Student: One target residue catches my eye: an aspartate in a loop, directly after a greasy run of leucine, valine and isoleucine. The target is a putative transcriptional regulator, a DNA-binding protein from Alphaproteobacteria, and the binder is an antibody Fv.
Target sequence: MTDFGQRLIQAAQEAVAIARGEAEAGSYVLHRPLVIDMRAIREALGLTQDAFAARYRVPLETVRNLEQGRAQPDPAMQAYLTVISREPEIVRRVLETA
Starting binder, heavy chain (HC) and light chain (LC): VH: EVQLVESGGGLVQPGGSLRLSCAASGFTSSIGLTHWVRQAPGKGLEWVASIGALEDATYYADSVKGRFTISADTSKNTAYLQMNSLRAEDTAVYYCARTAFSIYRSEELHMAYWGQGTLVTVSS VL: DIQMTQSPSSLSASVGDRVTITCRASQSIDNYLAWYQQKPGKAPKLLIYSASSLQSGVPSRFSGSRSGTDFTLTISSLQPEDFATYYCQQRYDSLSGYTFGQGTKVEIK

Backbone model:
């Protein structure tokens, strides 16, 4: 994903959030970019970075880079993180079943 | 409307056991951290234990490790605190607290929702 | 676990006074600090999150700030309903616990 492409995806996500009423209209552009926060999902599950990486098969360095802001999640990663946040046990079971 | 209701407190002798429950309602997301926080009479707040959305994602304060077990039943939207080997210093009001959850902002994962508390008295 | 050293343990103040309460973390916790207000017989109420962000419904006379590992809660003009005990709390990560400061009781002078 190019930097330009990532910025376009972020703008579209903000527009979707505004249309759904998830963002406060007067401040949304300046204060709350609607990029999925890896740490929010990981901590809500109660997992350490190592445990999350192992359980959901995301490279540990990727988890660290996303949480430190050294990388942005691409659309596939954002979709995967969204699915994990909604159905964490189902995803875990599917990944364990070979 | 979001509500957290604790129950199961009471009087128990030292060495005894008690199980606290925290019933949640009005939450739209099943994930988030659930915490037990206690407050001894006339004292400050003390974090006791936390559980994430996954059964094995449990964390304990050193003062209760090995004696207390936090768990959850997602089908009942209820968290539990099993307290064994109770001591006089465990006497406190026990609060259940839960995080607000946002997949966009991890800094909002703080104890935004609190129950009314349930009193545990450990006395002979 | 990360230690939170809160001061003072109590203070007396009059309506209209500016009140300042300080917390120091034993290590860096970035902005992962919250302030709570608790009145007798009630559950704590969240005032400030992320060191300086006001929770919805909290009056603007409350503010929070950070300088390194030092955090400050300020009440710019104390009101009668502000007499309570205040706690800071770190939430850096789950392995560090979710430790509270010892509390600061704000009493009527």
């Amino acid at each position: 994903m190019t930097d330009f492409g990532q910025r376009l995806i972020q703008a579209a996500q903000e527009a979707v959030a505004i249309a759904r009423g998830e963002a406060e209209a007067g401040s949304y552009v300046l204060h709350r970019p609607l990029v999925i926060d890896m740490r929010a999902i990981r901590e809500a599950l109660g997992l350490t970075q190592d445990a999350f990486a192992a359980r959901y098969r995301v490279p540990l360095e990727t988890v660290r880079n996303l949480e430190q802001g050294r990388a942005q999640p691409d659309p596939a990663m954002q979709a995967y993180l969204t699915v994990i946040s909604r159905e964490p046990e189902i995803v875990r079971r599917v990944l364990e079943t070979a | 409307e979001v509500q957290l209701v604790e129950s199961g407190g009471g009087l128990v002798q030292p060495g005894g056991s008690l199980r606290l429950s925290c019933a949640a309602s009005g939450f739209t997301s099943s994930i988030g951290l659930t915490h037990w926080v206690r407050q001894a009479p006339g004292k400050g707040l003390e974090w006791v234990a936390s559980i994430g959305a996954l059964e094995d994602a449990t964390y304990y304060a050193d003062s209760v490790k090995g004696r207390f077990t936090i768990s959850a039943d997602t089908s009942k939207n209820t968290a539990y605190l099993q307290m064994n080997s109770l001591r006089a210093e465990d006497t406190a009001v026990y609060y259940c607290a839960r995080t607000a959850f946002s997949i966009y902002r991890s800094e909002e994962l703080h104890m935004a929702y609190w129950g009314q508390g349930t009193l545990v008295t450990v006395s002979s | 676990d990360i230690q939170m050293t809160q001061s003072p343990s109590s203070l007396s103040a009059s309506v209209g006074d500016r009140v300042t309460i300080t917390c120091r973390a034993s290590q860096s916790i970035d902005n992962y600090l919250a302030w709570y207000q608790q009145k007798p017989g009630k559950a704590p109420k969240l005032l400030i999150y992320s060191a300086s962000s006001l929770q919805s419904g909290v009056p603007s006379r409350f503010s929070g700030s950070r300088s390194g590992t030092d955090f400050t809660l300020t009440i710019s003009s104390l009101q009668p309903e502000d007499f309570a005990t205040y706690y800071c709390q770190q939430r850096y990560d789950s392995l560090s616990g979710y430790t509270f400061g010892q509390g600061t009781k704000v009493e009527i002078k």
What should I know before we change anything?

Tutor: That aspartate is Asp37, after Leu34, Val35 and Ile36. In the starting model, HC Tyr104 covers the greasy run and HC Ser106 hydrogen-bonds to Asp37. Nearby, HC Asp56 forms a salt bridge with target Arg55, and LC Arg91 forms one with target Glu43. Structures and outcomes alike are computed, with no experiment behind them, so real binding remains unknown. Residues are numbered sequentially along each chain.

Student: Rate HC G52W, in CDR-H2, as a modification to the binder's binding.

Tutor: Harmful, most likely, with a large predicted loss, so the template stays as it is. Gly52 only grazes target Ala44, Leu45 and Gly46. The model cannot place Trp52 reliably. A plausible reason is size: a bulky indole replaces a residue with no side chain, close to the target.

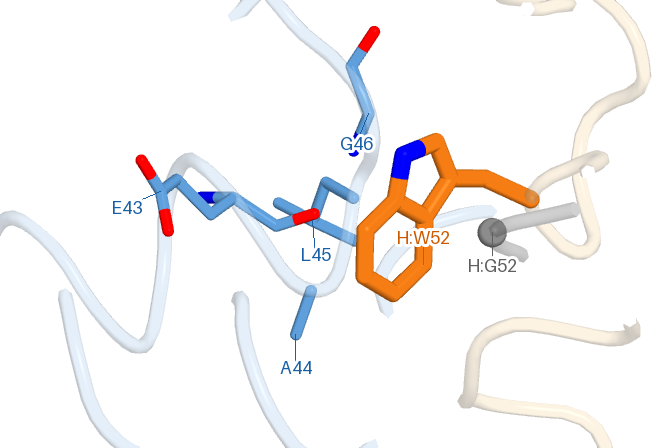
HC G52W, with the old side chain in gray, the new one in orange and target residues Glu43, Ala44, Leu45 and Gly46 in blue. The close-ups each come from a single predicted structure, whose polar contacts are dashed; a bond that most other predictions lack is treated as absent in the text.

Student: Is HC S29Y, in CDR-H1, a gain-of-affinity substitution?

Tutor: Yes, predicted affinity improves, and S29Y joins the template. Neither Ser29 nor Tyr29 holds a steady contact with the target. The one recorded change is nearby, where HC Ile31 now also packs against target Leu45. The benefit may be indirect, but the contacts don't settle it.

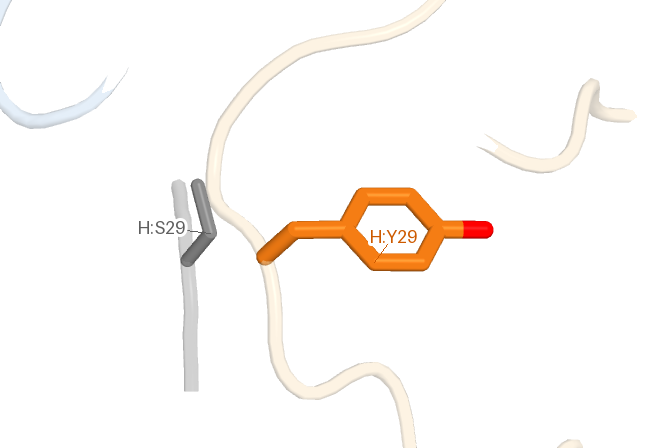
HC S29Y, with no target residue close enough to be drawn.

Student: What happens to binding if we go with HC A57N/HC S102N/LC D30G, in CDR-H2, CDR-H3 and CDR-L1?

Tutor: It improves by a large margin, according to the prediction, and all three substitutions are carried forward. Asn57 keeps Ala57's packing on target Gly46 and extends it to Leu47. Residue 102 grazes Ala40 before and after, and LC residue 30 has no steady contact either way. Elsewhere, HC Ala53 loses a backbone hydrogen bond with Ala44, and HC Leu54 loses its packing on Leu47. The longer Asn57 side chain may help, but the three came together, so none can claim the gain.

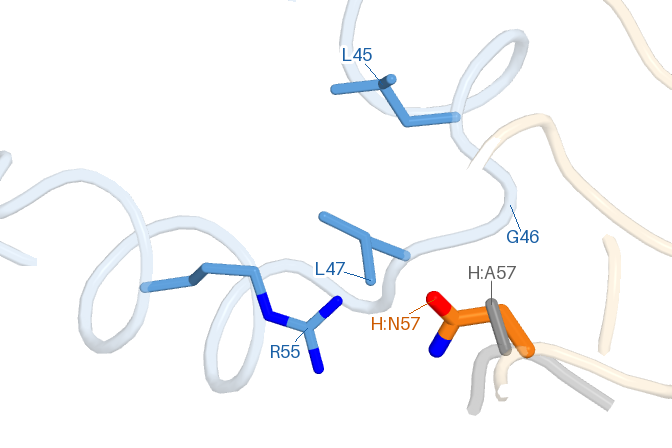
HC A57N, with target residues Leu45, Gly46, Leu47 and Arg55.

Student: Rate HC Y104F, in CDR-H3, as a modification to the binder's binding.

Tutor: Harmful, most likely: the variant is predicted to bind less well, and the template is kept. Phe104 still packs on target Leu34, Val35 and Ile36, just as Tyr104 does. The listed contacts therefore don't explain the loss. What has gone is the hydroxyl, so its polarity may matter here.

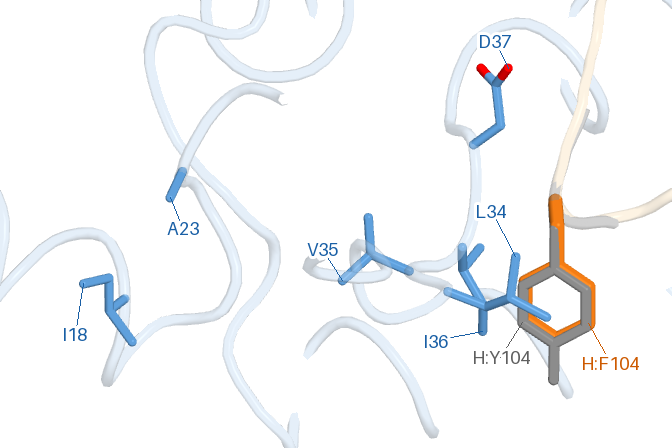
HC Y104F, with target residues Ile18, Ala23, Leu34, Val35, Ile36 and Asp37.

Student: Is HC Y104D a gain-of-affinity substitution?

Tutor: No, it reduces predicted affinity, and by a lot; the template is unchanged. Asp104 abandons Leu34, Val35 and Ile36 and only grazes target Arg32. The backbone hydrogen bonds from HC Ile103 and HC Ser106 to Asp37 disappear too. LC Ser94 gains hydrogen bonds to Glu43, evidently without compensating. A small charged side chain is probably a poor partner for a hydrophobic strip.

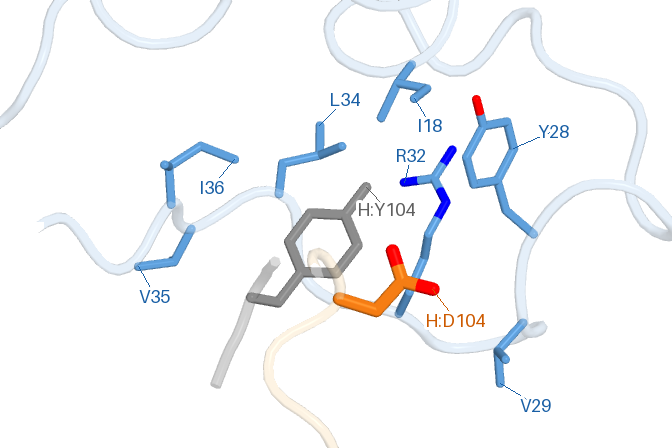
HC Y104D, with target residues Ile18, Tyr28, Val29, Arg32, Leu34, Val35 and Ile36.

Student: What happens to binding if we go with HC I31L/Y59F/F101H, one substitution in each heavy-chain CDR?

Tutor: Binding gets much weaker in the prediction, so none of the three is kept. Leu31 still packs on target Ala44, Leu45 and Ser85 but loses Pro88. Phe59 stays packed on Gly46 without Tyr59's hydrogen bond to that residue's backbone. His101 loses steady contact altogether, where Phe101 packs on Ala40, Ile41, Ala44 and Ser85. Histidine's greater polarity may suit that patch badly, but this variant cannot separate the three effects.

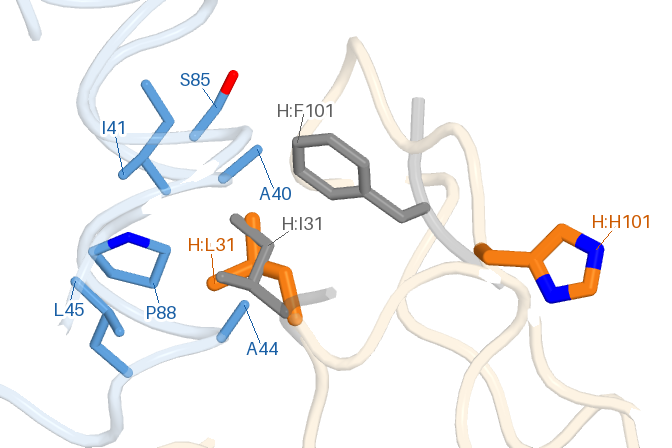
HC I31L and F101H, with target residues Ala40, Ile41, Ala44, Leu45, Ser85 and Pro88.

Student: Rate HC D56W/Y104L/S106Y, one in CDR-H2 and two in CDR-H3, as a modification to the binder's binding.

Tutor: Harmful, most likely, with a large predicted drop; the template carries on unaltered. In it, Asp56 pairs with target Arg55, Tyr104 covers Leu34, Val35 and Ile36, and Ser106 hydrogen-bonds to Asp37 while packing on Arg39 and Ala40. None of the replacements is placed with confidence. Trp56 cannot supply the negative charge that Arg55 attracts, which may contribute, but the blame can't be divided.

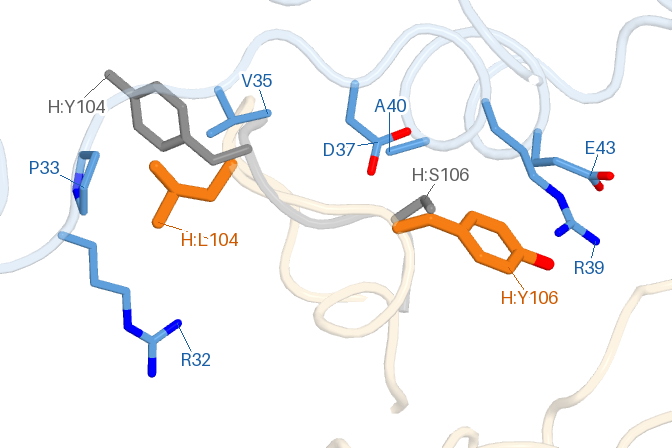
HC S106Y and Y104L, with target residues Arg32, Pro33, Val35, Asp37, Arg39, Ala40 and Glu43.

Student: Is HC S106L a gain-of-affinity substitution?

Tutor: No, predicted affinity falls sharply, and Ser106 stays in the template. It normally hydrogen-bonds to Asp37 through both side chain and backbone, and packs on Arg39 and Ala40. Leu106 merely grazes Asp37. HC Tyr104 also loses Val35, while LC Ser94 gains hydrogen bonds to Glu43. The likely reason is that leucine's side chain cannot hydrogen-bond to the aspartate.

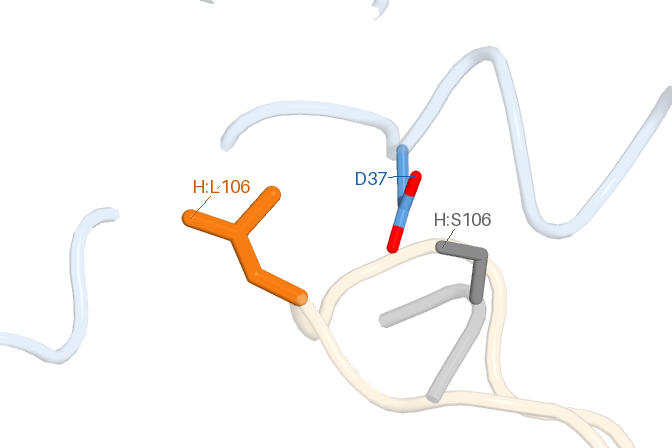
HC S106L, with the old binder laid onto the new pose and target residue Asp37.

Student: What happens to binding if we go with HC T99E, at the start of CDR-H3?

Tutor: It improves, on the model's estimate, and T99E enters the template. Thr99 has no steady target contact, and Glu99 only grazes Ala44. The new contacts lie elsewhere: the side chains of HC Asn57 and LC Arg91 hydrogen-bond to the backbones of Leu45 and Glu43. LC Asp93 also comes near Glu43, a like charge. Any benefit from Glu99 may be indirect; its own contacts don't account for it.

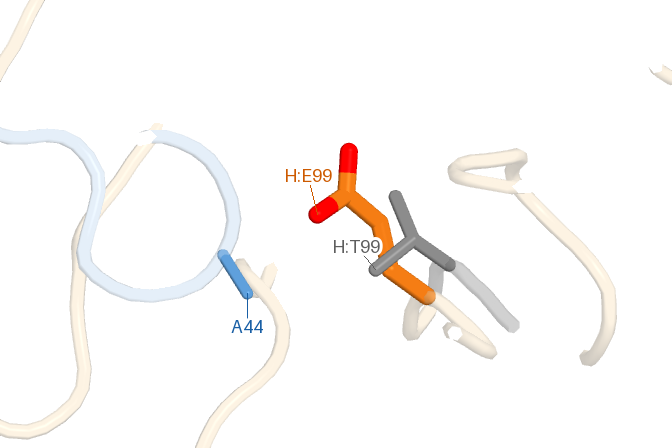
HC T99E, with target residue Ala44.

Student: Rate HC G32S/L33Y/L109I, two in CDR-H1 and one in CDR-H3, as a modification to the binder's binding.

Tutor: Harmful, most likely, and the predicted loss is large, so all three are dropped. Ser32 lacks the backbone hydrogen bond that Gly32 shares with target Ala44. Tyr33 trades Leu33's packing on Gly46 for packing on Ala44 and a hydrogen bond to the backbone of Glu43. Ile109 packs on Ala40 instead of Glu43 and Ala44. The salt bridge between HC Asp56 and Arg55 is also lost. Bulkier residues at 32 and 33 may disturb a close fit, though the variant doesn't isolate them.

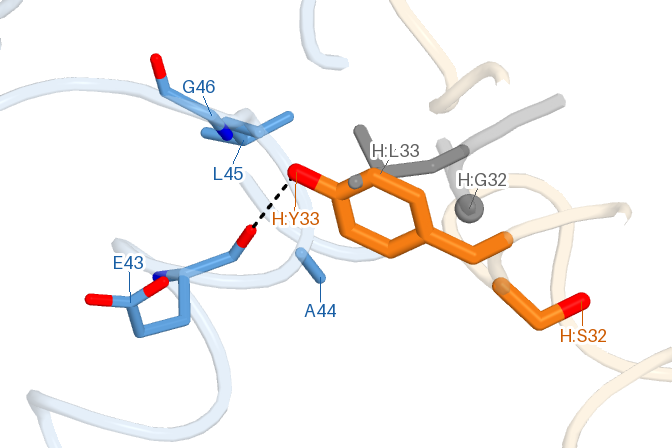
HC L33Y and G32S, with target residues Glu43, Ala44, Leu45 and Gly46.

Student: Is HC N57E a gain-of-affinity substitution?

Tutor: No, predicted affinity is roughly unchanged, and the template keeps Asn57. Its side chain hydrogen-bonds to the backbones of Leu45 and Gly46 and packs on Leu47. Glu57 gives up those bonds but packs on both Gly46 and Leu47. The retained packing may offset the lost polar contacts.

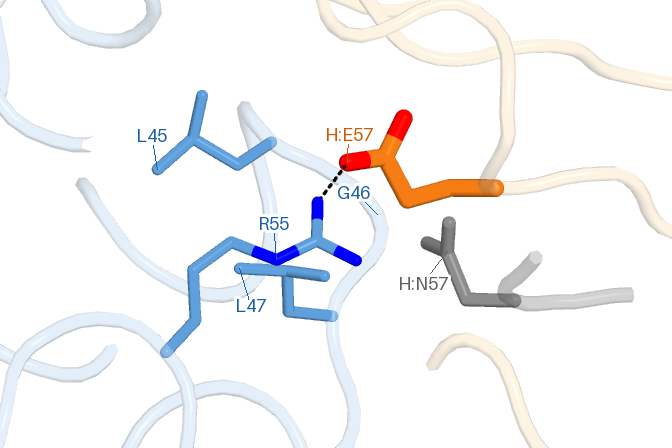
HC N57E, with target residues Leu45, Gly46, Leu47 and Arg55.

Student: What happens to binding if we go with HC Y59R, also in CDR-H2?

Tutor: Nothing much, by prediction; it's about level, and the template retains Tyr59. That tyrosine packs on Gly46 and hydrogen-bonds to its backbone, whereas Arg59 just grazes Gly46 and Thr48. HC Leu54 loses Arg55, but HC Asn57 now packs on Gly46. That new packing may partly compensate.

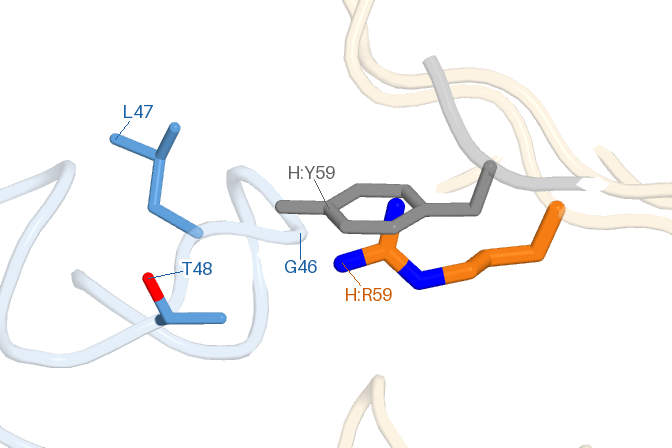
HC Y59R, with target residues Gly46, Leu47 and Thr48.

Student: Rate LC S53I, in CDR-L2, as a modification to the binder's binding.

Tutor: Neutral, most likely, so the template is left alone. Neither Ser53 nor Ile53 makes a steady contact with the target. With no partner there, a greasier side chain probably has little to act on.

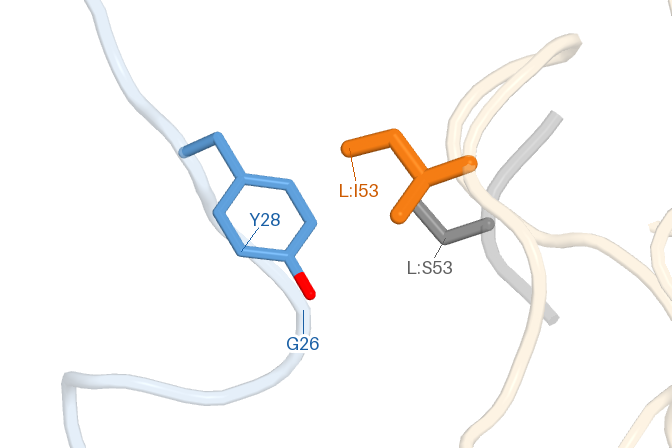
LC S53I, with target residues Gly26 and Tyr28.

Student: Is HC Y104I a gain-of-affinity substitution?

Tutor: No, it reduces predicted affinity, and Tyr104 remains in the template. Ile104 still packs on Leu34 and Val35 but loses Ile36. HC Ser106 gains a side-chain hydrogen bond to Arg39, which doesn't rescue the variant. Isoleucine is hydrophobic enough, but it is smaller than tyrosine and lacks the aromatic ring, so it probably covers the strip less well.

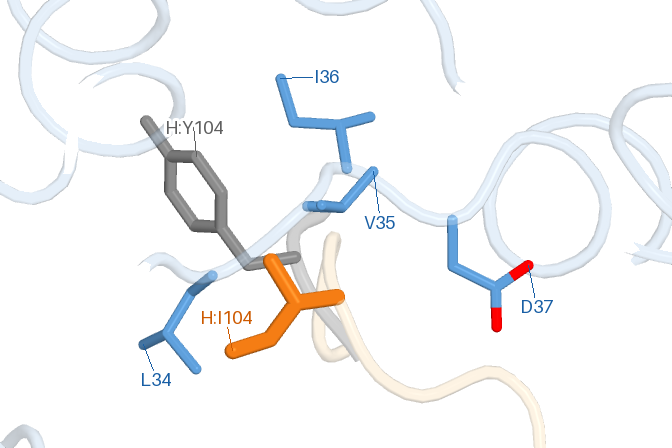
HC Y104I, with target residues Leu34, Val35, Ile36 and Asp37.

Student: What happens to binding if we go with LC Y32R, in CDR-L1?

Tutor: Nothing really; the prediction is roughly unchanged, and the template keeps its tyrosine. Tyr32 packs on target Arg39 and hydrogen-bonds to it. Arg32 keeps the packing but loses the hydrogen bond and puts two positive charges close together. The surviving packing may make up for that.

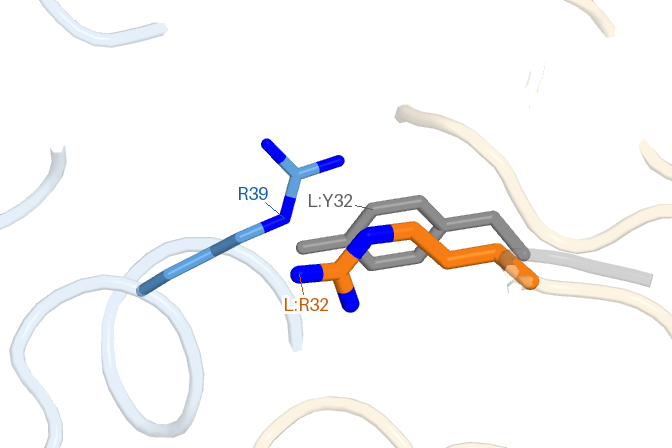
LC Y32R, with target residue Arg39.

Student: Rate HC L33P/LC S53N/LC S94G, in CDR-H1, CDR-L2 and CDR-L3, as a modification to the binder's binding.

Tutor: Harmful, most likely, by a wide predicted margin, and the template stands. Leu33 packs on Gly46, LC Ser94 makes a backbone hydrogen bond to Glu43, and LC Ser53 has no steady contact. None of the new residues is confidently positioned. Proline's rigidity may upset CDR-H1, but the variant doesn't test that alone.

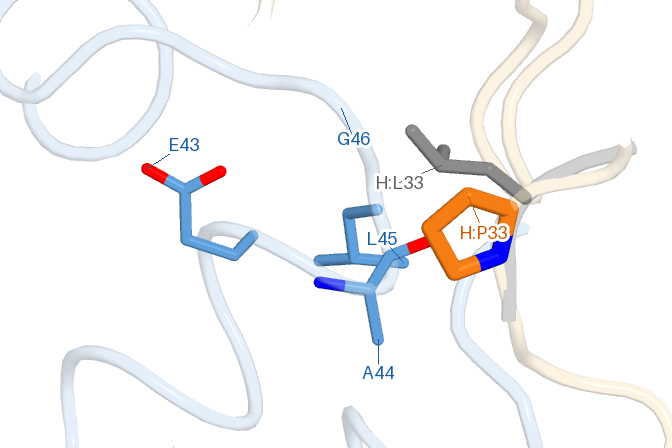
HC L33P, with target residues Glu43, Ala44, Leu45 and Gly46.

Student: Is HC S30G/I31L/L33P, all in CDR-H1, a gain-of-affinity substitution set?

Tutor: No, predicted affinity declines, and the template keeps its own CDR-H1. Gly30 loses Ser30's packing on Pro88 and its side-chain hydrogen bond to the backbone of Arg86. Leu31 loses Pro88 as well, and Pro33 packs on Ala44 rather than Gly46. HC Gly32 gives up its backbone bond with Ala44, though HC Ala53 gains one. Glycine has no side chain to replace serine's contacts, which may be part of the cause; the shares remain unknown.

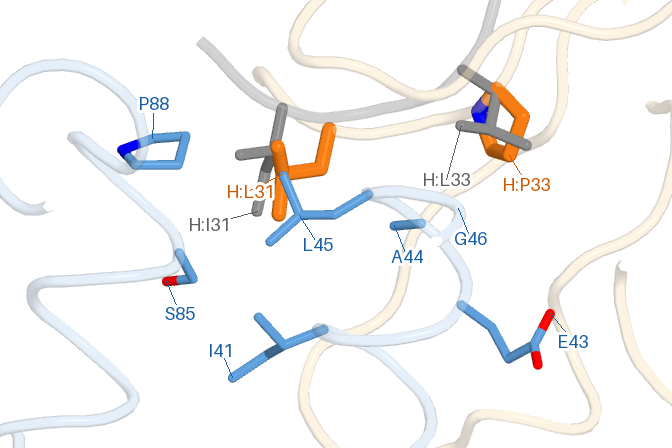
HC I31L and L33P, with target residues Ile41, Glu43, Ala44, Leu45, Gly46, Ser85 and Pro88.

Student: What happens to binding if we go with HC Y104N/HC S106N/LC D93L, in CDR-H3 and CDR-L3?

Tutor: Binding gets far weaker, the model predicts, and the template is not updated. The whole pose shifts. Asn104 only grazes Leu34 and Arg86, and Asn106 swaps its partner Asp37 for the backbone of Val35. LC Leu93 grazes Arg39, where Asp93 had sat near the like-charged Glu43. Asparagine is probably too small and polar to cover the hydrophobic strip, but the three effects are entangled.

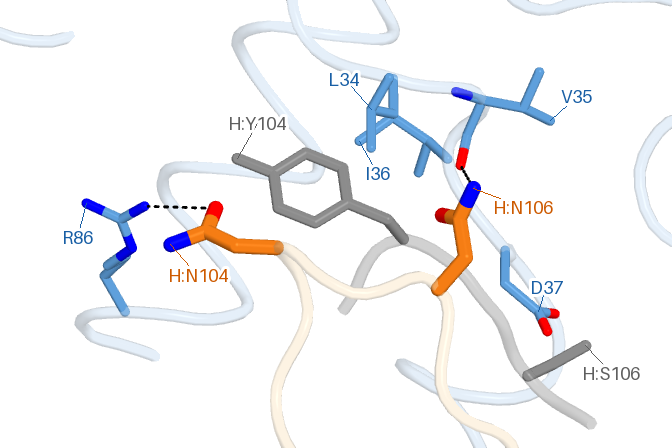
HC Y104N and S106N, with the old binder laid onto the new pose and target residues Leu34, Val35, Ile36, Asp37 and Arg86.

Student: So which design is best overall, and what does this target want from a binder?

Tutor: The best is the template that took in HC S29Y, then HC A57N/HC S102N/LC D30G, then HC T99E. Its predicted improvement over the start is large.
Best design, heavy and light chains: VH: EVQLVESGGGLVQPGGSLRLSCAASGFTYSIGLTHWVRQAPGKGLEWVASIGALEDNTYYADSVKGRFTISADTSKNTAYLQMNSLRAEDTAVYYCAREAFNIYRSEELHMAYWGQGTLVTVSS VL: DIQMTQSPSSLSASVGDRVTITCRASQSIGNYLAWYQQKPGKAPKLLIYSASSLQSGVPSRFSGSRSGTDFTLTISSLQPEDFATYYCQQRYDSLSGYTFGQGTKVEIK

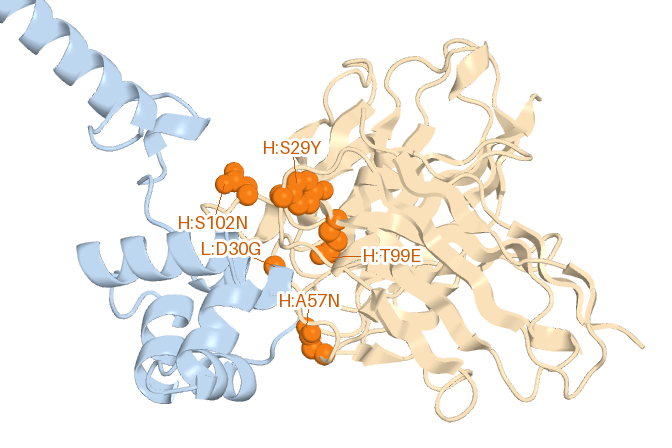
The whole final complex, with the target in pale blue, the binder in pale orange and the side chains that differ from the start as orange spheres.

Tutor: The predictions favor an aromatic side chain with a hydroxyl at HC 104, over Leu34, Val35 and Ile36. Phenylalanine and isoleucine each do worse there alone, and aspartate much worse. At HC 106 they favor a small hydrogen-bonding residue facing Asp37: leucine alone is very costly, and tyrosine and asparagine appear only in losing combinations. HC 52 seems to want glycine, on the evidence of one tryptophan.

Student: And the rest of the interface?

Tutor: There the evidence is softer. HC Ile31, Gly32 and Leu33 line Ala44 to Gly46, and every variant altering them loses, but always with other changes aboard. The same doubt covers HC Phe101, a greasy residue beside Ala40 and Ile41, and HC Asp56, whose negative charge suits Arg55. LC Arg91 likewise suits Glu43, though it was never changed. HC 57, HC 59 and LC 32 tolerate the single swaps tried, as does LC 53, which lies out of contact. HC 29 and HC 99 show that a predicted gain can come without a steady contact of its own. Above all, avoid a charge against the hydrophobic strip, bulk at HC 52, and the loss of the hydrogen bonds to Asp37.